The target was a CID domain-containing protein from Mesangiospermae.

Target sequence: MSTGFSAEIFVQKLAKLNIAQQSIETLSHWCIFHHRCCQEVVDIWNKDFHSAPQERKISLLYLANDIMQNSKKDGMRYIHEFLKVIAAALDDLFTNGDDFGRNVVKRLVRETYSCFYYLIL

Starting nanobody, numbered sequentially along the chain: QVQLQESGGGLVQAGGSLRLSCAVSGSDIIILLTDWYRQAPGKQRELVASLLRGMPGQYADSVKGRFTITRDNAKNTVYLQMNSLKPEDTAVYYCHAVVVSRSDLGVLRSYWGQGTQVTVSS

Co-folded model of the target and the binder:
């Protein structure tokens, strides 16, 4: 079955995103399937992030982490795109969030490092 | 402690060349990613070129074949070579870098330069 990427469909799927593991993983898998559109996916993700309240920012960060972790076996496309934006996103939640948001950032920093440590080697 | 300093902007005739530099100051850092963005008056800032450590450069379609992003690791400096310049390349160009400290490898940090003006006259 031939399917194309649609920014409108992605925006609709993002609107339904929540913190549940299945919600994160389902959307992550969809994004990875459309990896040729990774630049647009990450741009839409980033715009949504910066207009979102804290609970949604947390869900978006878990989504980004899941995409980076599970896409790296297929190449560096998503890691490259997310590295353009993820440091600022993590800093925003750490600086402007409550204790819960800051603890999420601390946890995600370790997981994010695992995606790029071999670029450092 | 990390600072980015752009240089190399200026006025140039159409068809000419400029080389922008972004010097990254700071000891004990590893640069993972460097980008060049540009913003023309009344327009949104757009990505021009991006260089992930160990990977080929990426370029916006509007500059492919004319611009080249490179890094000099000895000088901790990233360059944007801009050839065959056109009036539509006129903008403020911003350097952006994502780094980690060798003393704290788990923490990504993002830095922006203040921008350098490029003006291309016809």
């Amino acid at each position: 079955m031939s399917t194309g990427f649609s920014a409108e469909i992605f925006v609709q799927k993002l609107a339904k995103l929540n913190i549940a593991q299945q919600s994160i993983e389902t959307l992550s898998h969809w994004c990875i399937f459309h990896h040729r559109c990774c630049q647009e996916v990450v741009d839409i993700w980033n715009k949504d992030f910066h207009s979102a309240p804290q609970e949604r920012k947390i869900s978006l960060l878990y989504l980004a982490n899941d995409i980076m972790q599970n896409s790296k076996k297929d190449g560096m496309r998503y890691i490259h795109e997310f590295l353009k934006v993820i440091a600022a996103a993590l800093d925003d939640l750490f600086t402007n969030g409550d204790d819960f948001g800051r603890n999420v950032v601390k946890r995600l920093v370790r997981e994010t490092y695992s995606c790029f440590y071999y670029l450092i080697l | 402690q990390v600072q980015l300093q752009e240089s190399g902007g200026g006025l140039v005739q159409a068809g000419g060349s400029l080389r922008l530099s972004c010097a990254v100051s700071g000891s004990d850092i590893i640069i993972l990613l460097t980008d060049w963005y540009r913003q023309a008056p009344g327009k949104q800032r757009e990505l021009v070129a991006s260089l992930l450590r160990g990977m080929p450069g990426q370029y916006a379609d509007s500059v492919k074949g004319r611009f080249t992003i490179t890094r000099d690791n000895a000088k901790n400096t990233v360059y944007l070579q801009m050839n065959s310049l056109k009036p539509e390349d006129t903008a403020v160009y911003y350097c952006h870098a994502v780094v980690v400290s060798r003393s704290d490898l788990g923490v990504l940090r993002s830095y922006w330069g203040q921008g350098t003006q490029v003006t291309v006259s016809s």

All structures and outcomes here came from computer predictions of the interface, and none was measured in a lab.

The first mutant was L108V, in the nanobody's CDR3, where the leucine lay against the target's L83 and F116. It ranked far lower than the starting design, which remained the baseline. The model could no longer place the nanobody reliably. Valine is shorter and branches next to the backbone, so it probably could not fill the same hydrophobic space.

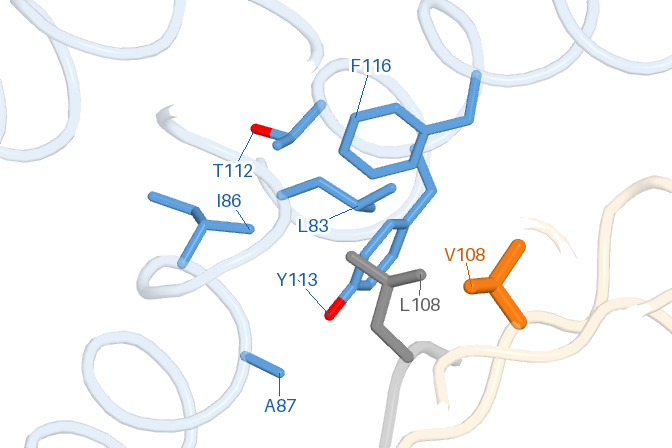
L108V near the target's L83, A87 and F116, with the old side chain in gray, the new one in orange and target residues in blue. These views use one predicted model apiece and draw its polar contacts as dashes; only those that persist from model to model count as bonds in the text.

Next came L51V in CDR2, at a leucine that only grazed the target's H80. The predicted effect was strongly negative, with no dependable binding mode. So faint a contact does not explain the loss, although L51 may have supported the shape of CDR2.

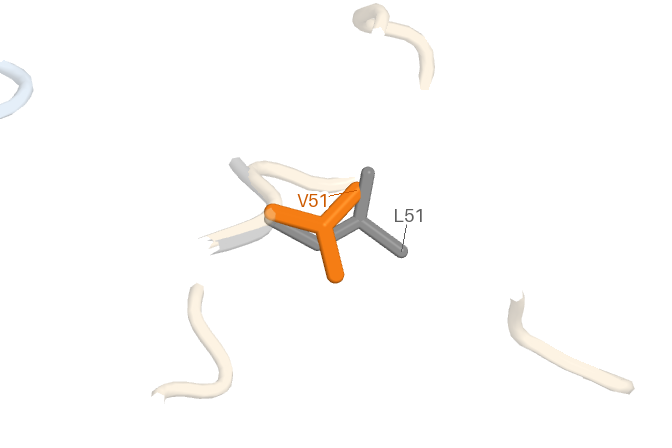
L51V laid onto the earlier design's pose, with no target residue close enough to draw.

L105I changed a CDR3 leucine that rested on the target's Y113. This mutant underperformed badly in silico, and its position on the target became uncertain. The two side chains have the same size and similar hydrophobicity, which suggests that shape mattered: isoleucine's earlier branch may have suited neither the loop nor the tyrosine ring.

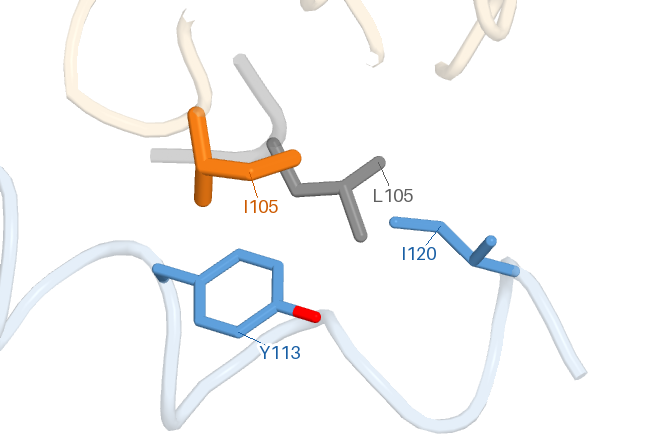
L105I laid onto the earlier design's pose, beside the target's Y113 and I120.

In CDR1, L32W replaced a leucine that touched the target's F116 and I120. It was expected to hurt a great deal, and no convincing complex emerged. Tryptophan can cover more hydrophobic surface, but its rigid double ring was probably too bulky here.

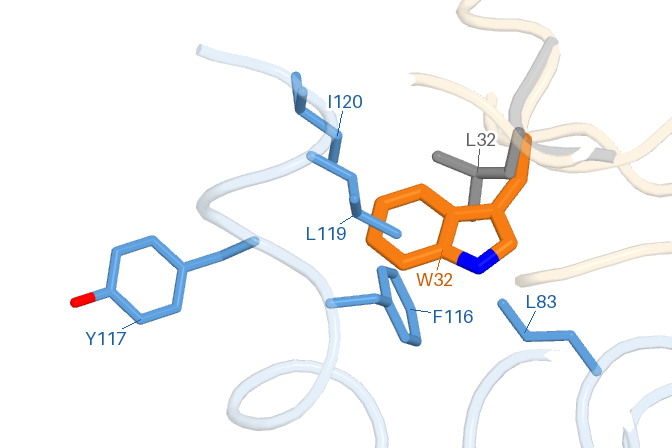
L32W laid onto the earlier design's pose, among the target's L83, F116, L119 and I120.

G106M added a side chain in CDR3, where glycine had only brushed the target's V109 and Y113. The ranking was essentially unchanged, so the baseline kept glycine. Methionine reached the target's R110 and Y113, and the nanobody's V98 settled against L83, but its V100 lost F116. These gains and losses may have cancelled out.

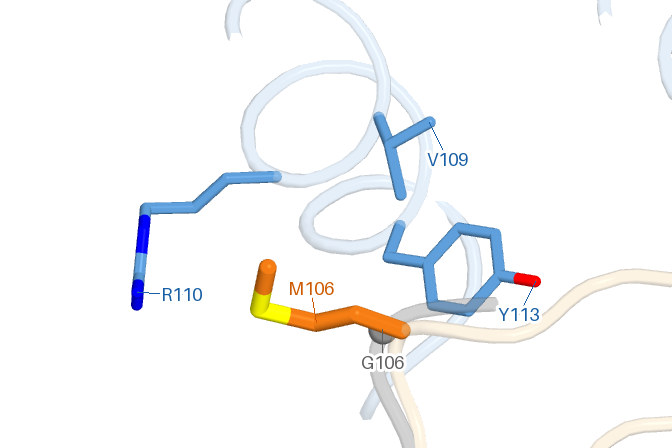
G106M with the target's V109, R110 and Y113.

S50E altered a CDR2 serine that formed a hydrogen bond with the target's H80. It was predicted to diminish binding sharply, leaving no trustworthy pose. A negative charge might seem attractive near the target's H80 and K84, but glutamate was probably too long for a spot where serine already reached its partner.

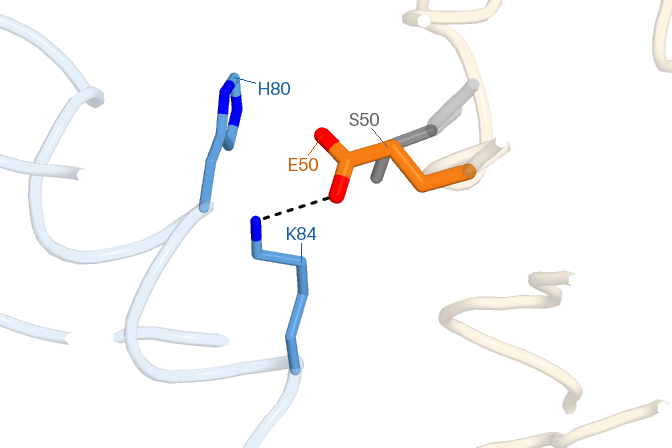
S50E with the target's H80 and K84.

V98T was made in CDR3, at a valine in marginal contact with the target's L83. It outperformed the baseline in silico and took its place. Threonine formed a hydrogen bond to the backbone of L83, while the nanobody's D35 gained contact with the target's K84 and its framework residue L47 lost it. The likely advantage was that threonine kept valine's shape while swapping a methyl for a hydroxyl within reach of a polar partner.

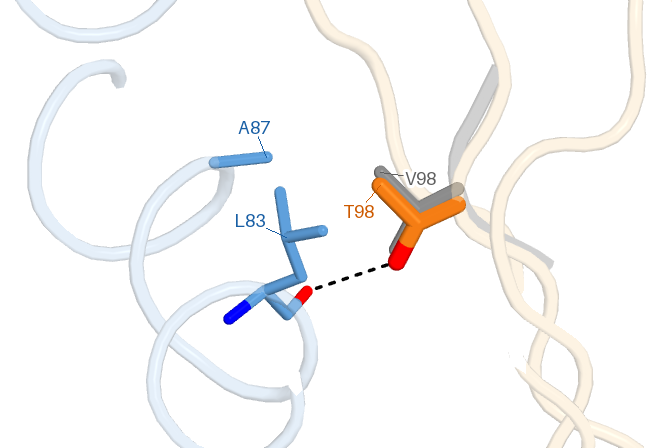
V98T with the target's L83 and A87.

T98R then replaced that threonine, with its hydrogen bond to the target's L83 backbone. The mutant ranked much lower and could not be docked with any certainty, so threonine stayed. Arginine also donates hydrogen bonds, but its long, charged side chain presumably had no room so close to the target helix.

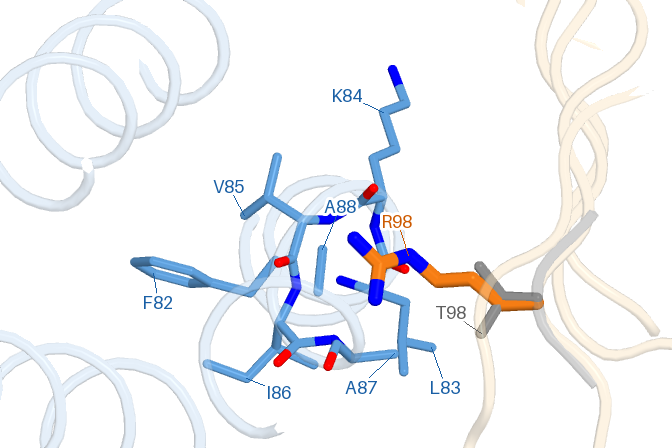
T98R laid onto the earlier design's pose, beside the target's L83, K84, I86 and A87.

V107L lengthened a CDR3 residue that had just skimmed the target's V109. The predicted effect was positive, and the new baseline carried both V98T and V107L. The contacts did not explain the gain. L107 had no consistent partner on the target, the nanobody's Q58 lost its hydrogen bond to H80, and its L108 lost contact with L83. An effect on the loop's conformation was one possibility.

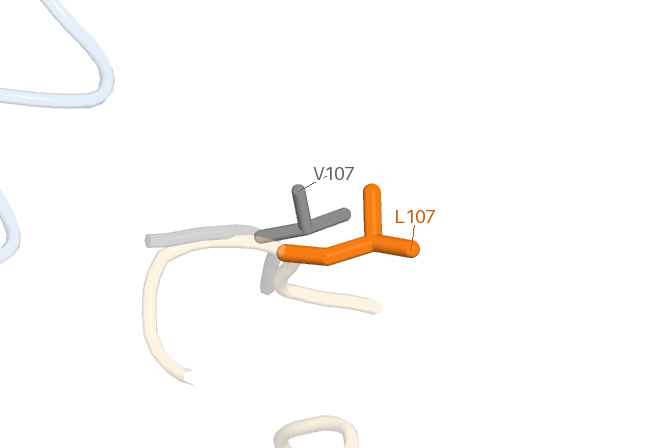
V107L, with no target residue close enough to draw.

S50W put a large aromatic ring in place of the CDR2 serine bonded to the target's H80. It underperformed severely in silico, with no settled binding mode. Tryptophan removed the hydroxyl and probably crowded H80 and K84.

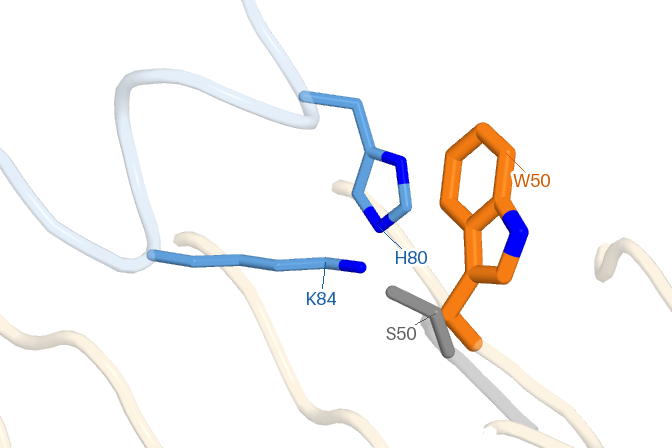
S50W with the target's H80 and K84.

S50N exchanged the same serine, the partner of the target's H80, for a modestly larger polar residue. This too ranked far below the baseline and gave no reliable complex. Asparagine can form hydrogen bonds, so polarity alone was apparently insufficient. Taken with glutamate and tryptophan, it suggested that the site needed serine's small size and precise reach.

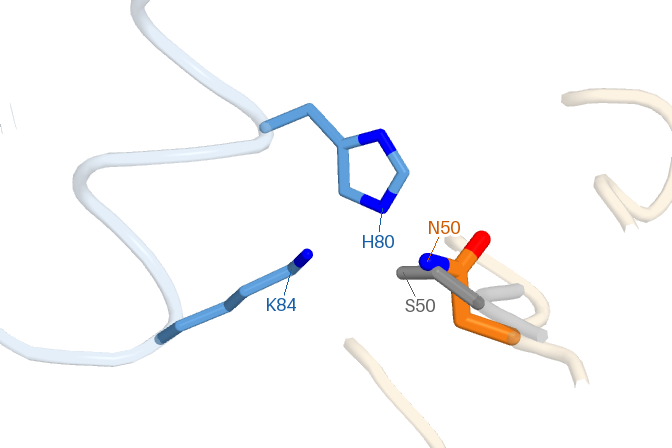
S50N with the target's H80 and K84.

G106S returned to the CDR3 glycine lying loosely by the target's V109 and Y113. The predicted effect was neutral, and the replacement was not kept. Serine made only a glancing contact with V109, though the nanobody's Q58 regained its hydrogen bond to H80. The position seemed to tolerate a side chain, but a small polar one added little.

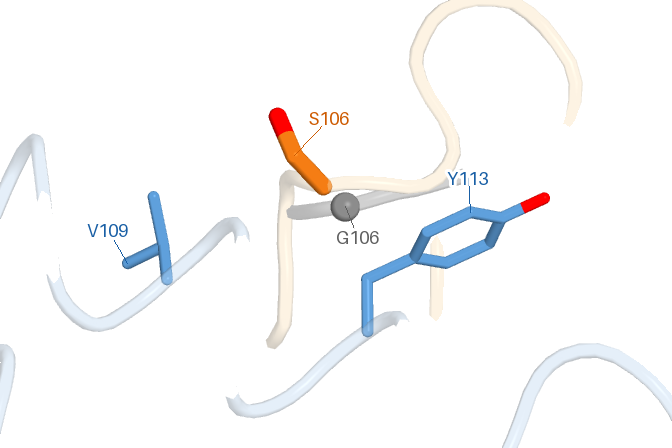
G106S with the target's V109 and Y113.

D35Q changed the CDR1 aspartate that sat against the target's K84. It was expected to weaken binding substantially and was dropped. Glutamine still touched K84, but the surrounding contacts shifted. The nanobody's L32 traded L119 for I120, L33 lost H80 and L105 lost I120, while L52 gained M76 and Q58 bonded to H80. Losing a negative charge beside the lysine was a plausible cause, although glutamine's extra length could also have contributed.

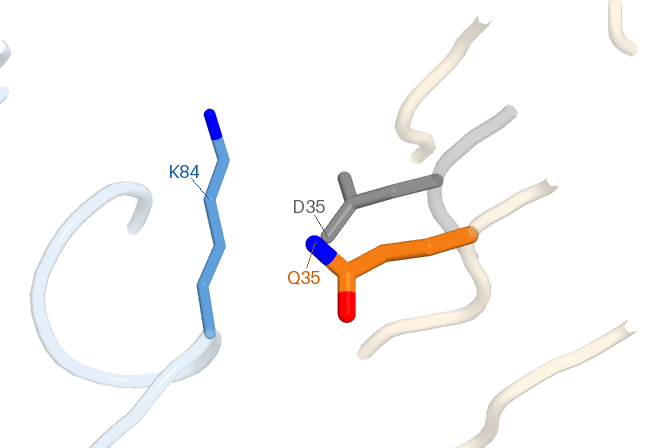
D35Q with the target's K84.

L108H replaced the CDR3 leucine, which in this baseline contacted the target's A87 and F116. The predicted effect was heavily negative, and the model found no arrangement it could trust. A flat, polar ring was probably a poor match for this nonpolar patch. Together with L108V, the result pointed to a need for both leucine's shape and its hydrophobicity.

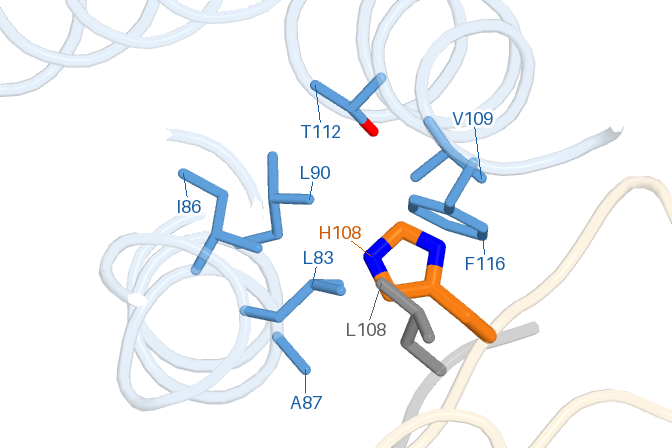
L108H among the target's L83, I86, A87 and F116.

In CDR2, L52E introduced a charge where leucine had nestled against the target's H80 and L119. The mutant ranked far lower, with its placement left unresolved. Glutamate would have given up the hydrophobic contact and partly buried a carboxylate, a cost that the nearby histidine apparently could not repay.

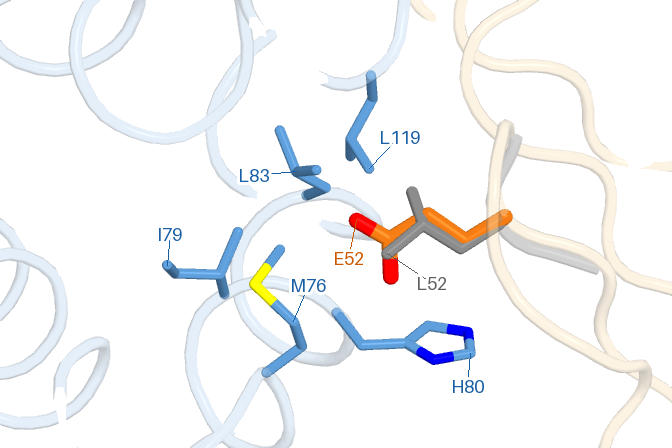
L52E laid onto the earlier design's pose, near the target's M76, H80, L83 and L119.

Q58L swapped a CDR2 glutamine lying against the target's H80 for a nonpolar residue. It underperformed the baseline in silico, though less drastically than the other setbacks. Leucine kept the H80 contact, but the nanobody's R53 and L105 both lost I120, and its V100 lost F116. Glutamine may have better suited the polar surroundings of the target's H80 and E81, with leucine nudging the whole nanobody out of position.

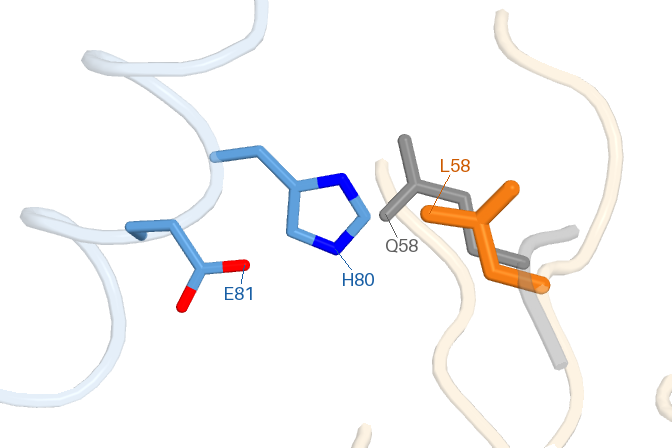
Q58L with the target's H80 and E81.

L33K changed a CDR1 leucine that spanned the target's H80, L83 and K84. It was predicted to diminish binding greatly, and no credible pose remained. Lysine probably fitted less well against L83 while bringing a positive charge close to that of K84.

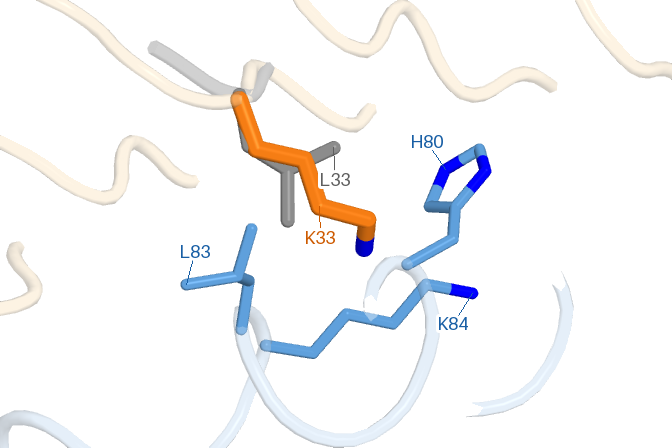
L33K laid onto the earlier design's pose, beside the target's H80, L83 and K84.

G106P placed a ring at the CDR3 glycine that lightly touched the target's V109 and Y113. It ranked higher and became the baseline. Proline fitted against V109, R110 and Y113. The nanobody's L108 regained L83, its L32 gained I120 but lost L83 and L119, and its R53 lost I120. Since methionine had also reached R110 and Y113 without benefit, and serine had been neutral, the gain plausibly came from proline's compact fit and its stiffening of the loop.

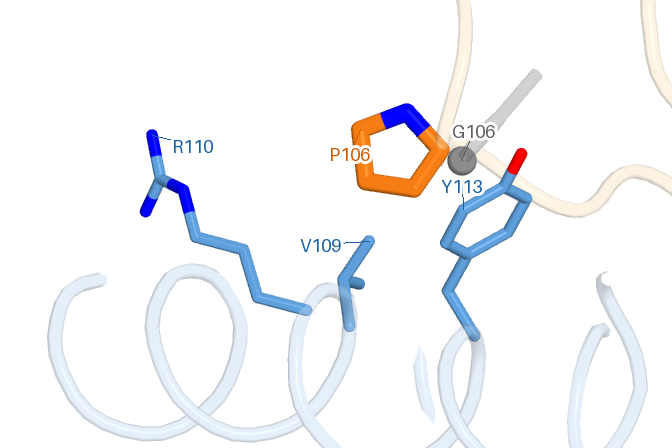
G106P with the target's V109, R110 and Y113.

The best design combined V98T, V107L and G106P, all in CDR3. It ranked far higher than the starting nanobody, and its interface was predicted with confidence.

Final sequence: QVQLQESGGGLVQAGGSLRLSCAVSGSDIIILLTDWYRQAPGKQRELVASLLRGMPGQYADSVKGRFTITRDNAKNTVYLQMNSLKPEDTAVYYCHATVVSRSDLPLLRSYWGQGTQVTVSS

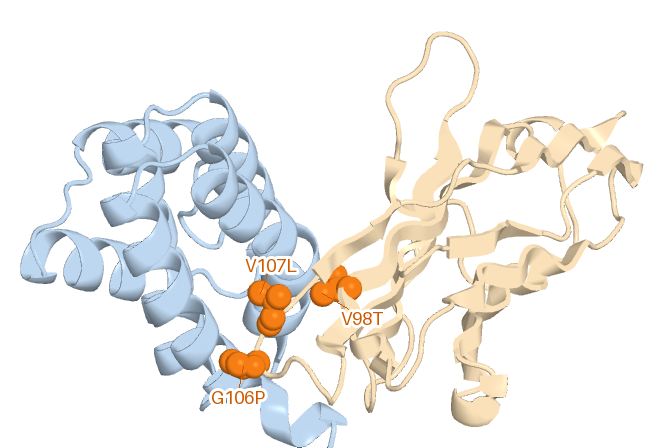
The whole final complex, with the target in pale blue, the nanobody in pale orange and the side chains that differ from the start as orange spheres.

Overall, the predictions favored medium-sized aliphatic side chains against this target's helices. Leucine was preferred at nanobody position 108 against L83, A87 and F116, at 105 against Y113 and I120, and at 32 against F116 and I120. It was also preferred at 33 against H80, L83 and K84, and at 52 against H80 and L119. The nanobody's I30, M55 and V100 added hydrophobic contacts and its R53 bonded to the L119 backbone, but none of these was varied.

The favored polar residues were closely matched to their partners: serine at 50 and glutamine at 58 for the target's H80, aspartate at 35 for K84, and threonine at 98 for the L83 backbone. In CDR3, the predictions also favored proline at 106 and leucine at 107, which touched the target's V109 in the final model.

The changes to avoid, by these predictions, were charged or polar groups at the hydrophobic contacts, extra bulk at 32, 50 or 98, and glutamine at 35. Even mild exchanges of leucine for valine or isoleucine at 51, 105 and 108 were expected to hurt badly. The room for improvement lay at CDR3 positions that had started out with only a light touch on the target.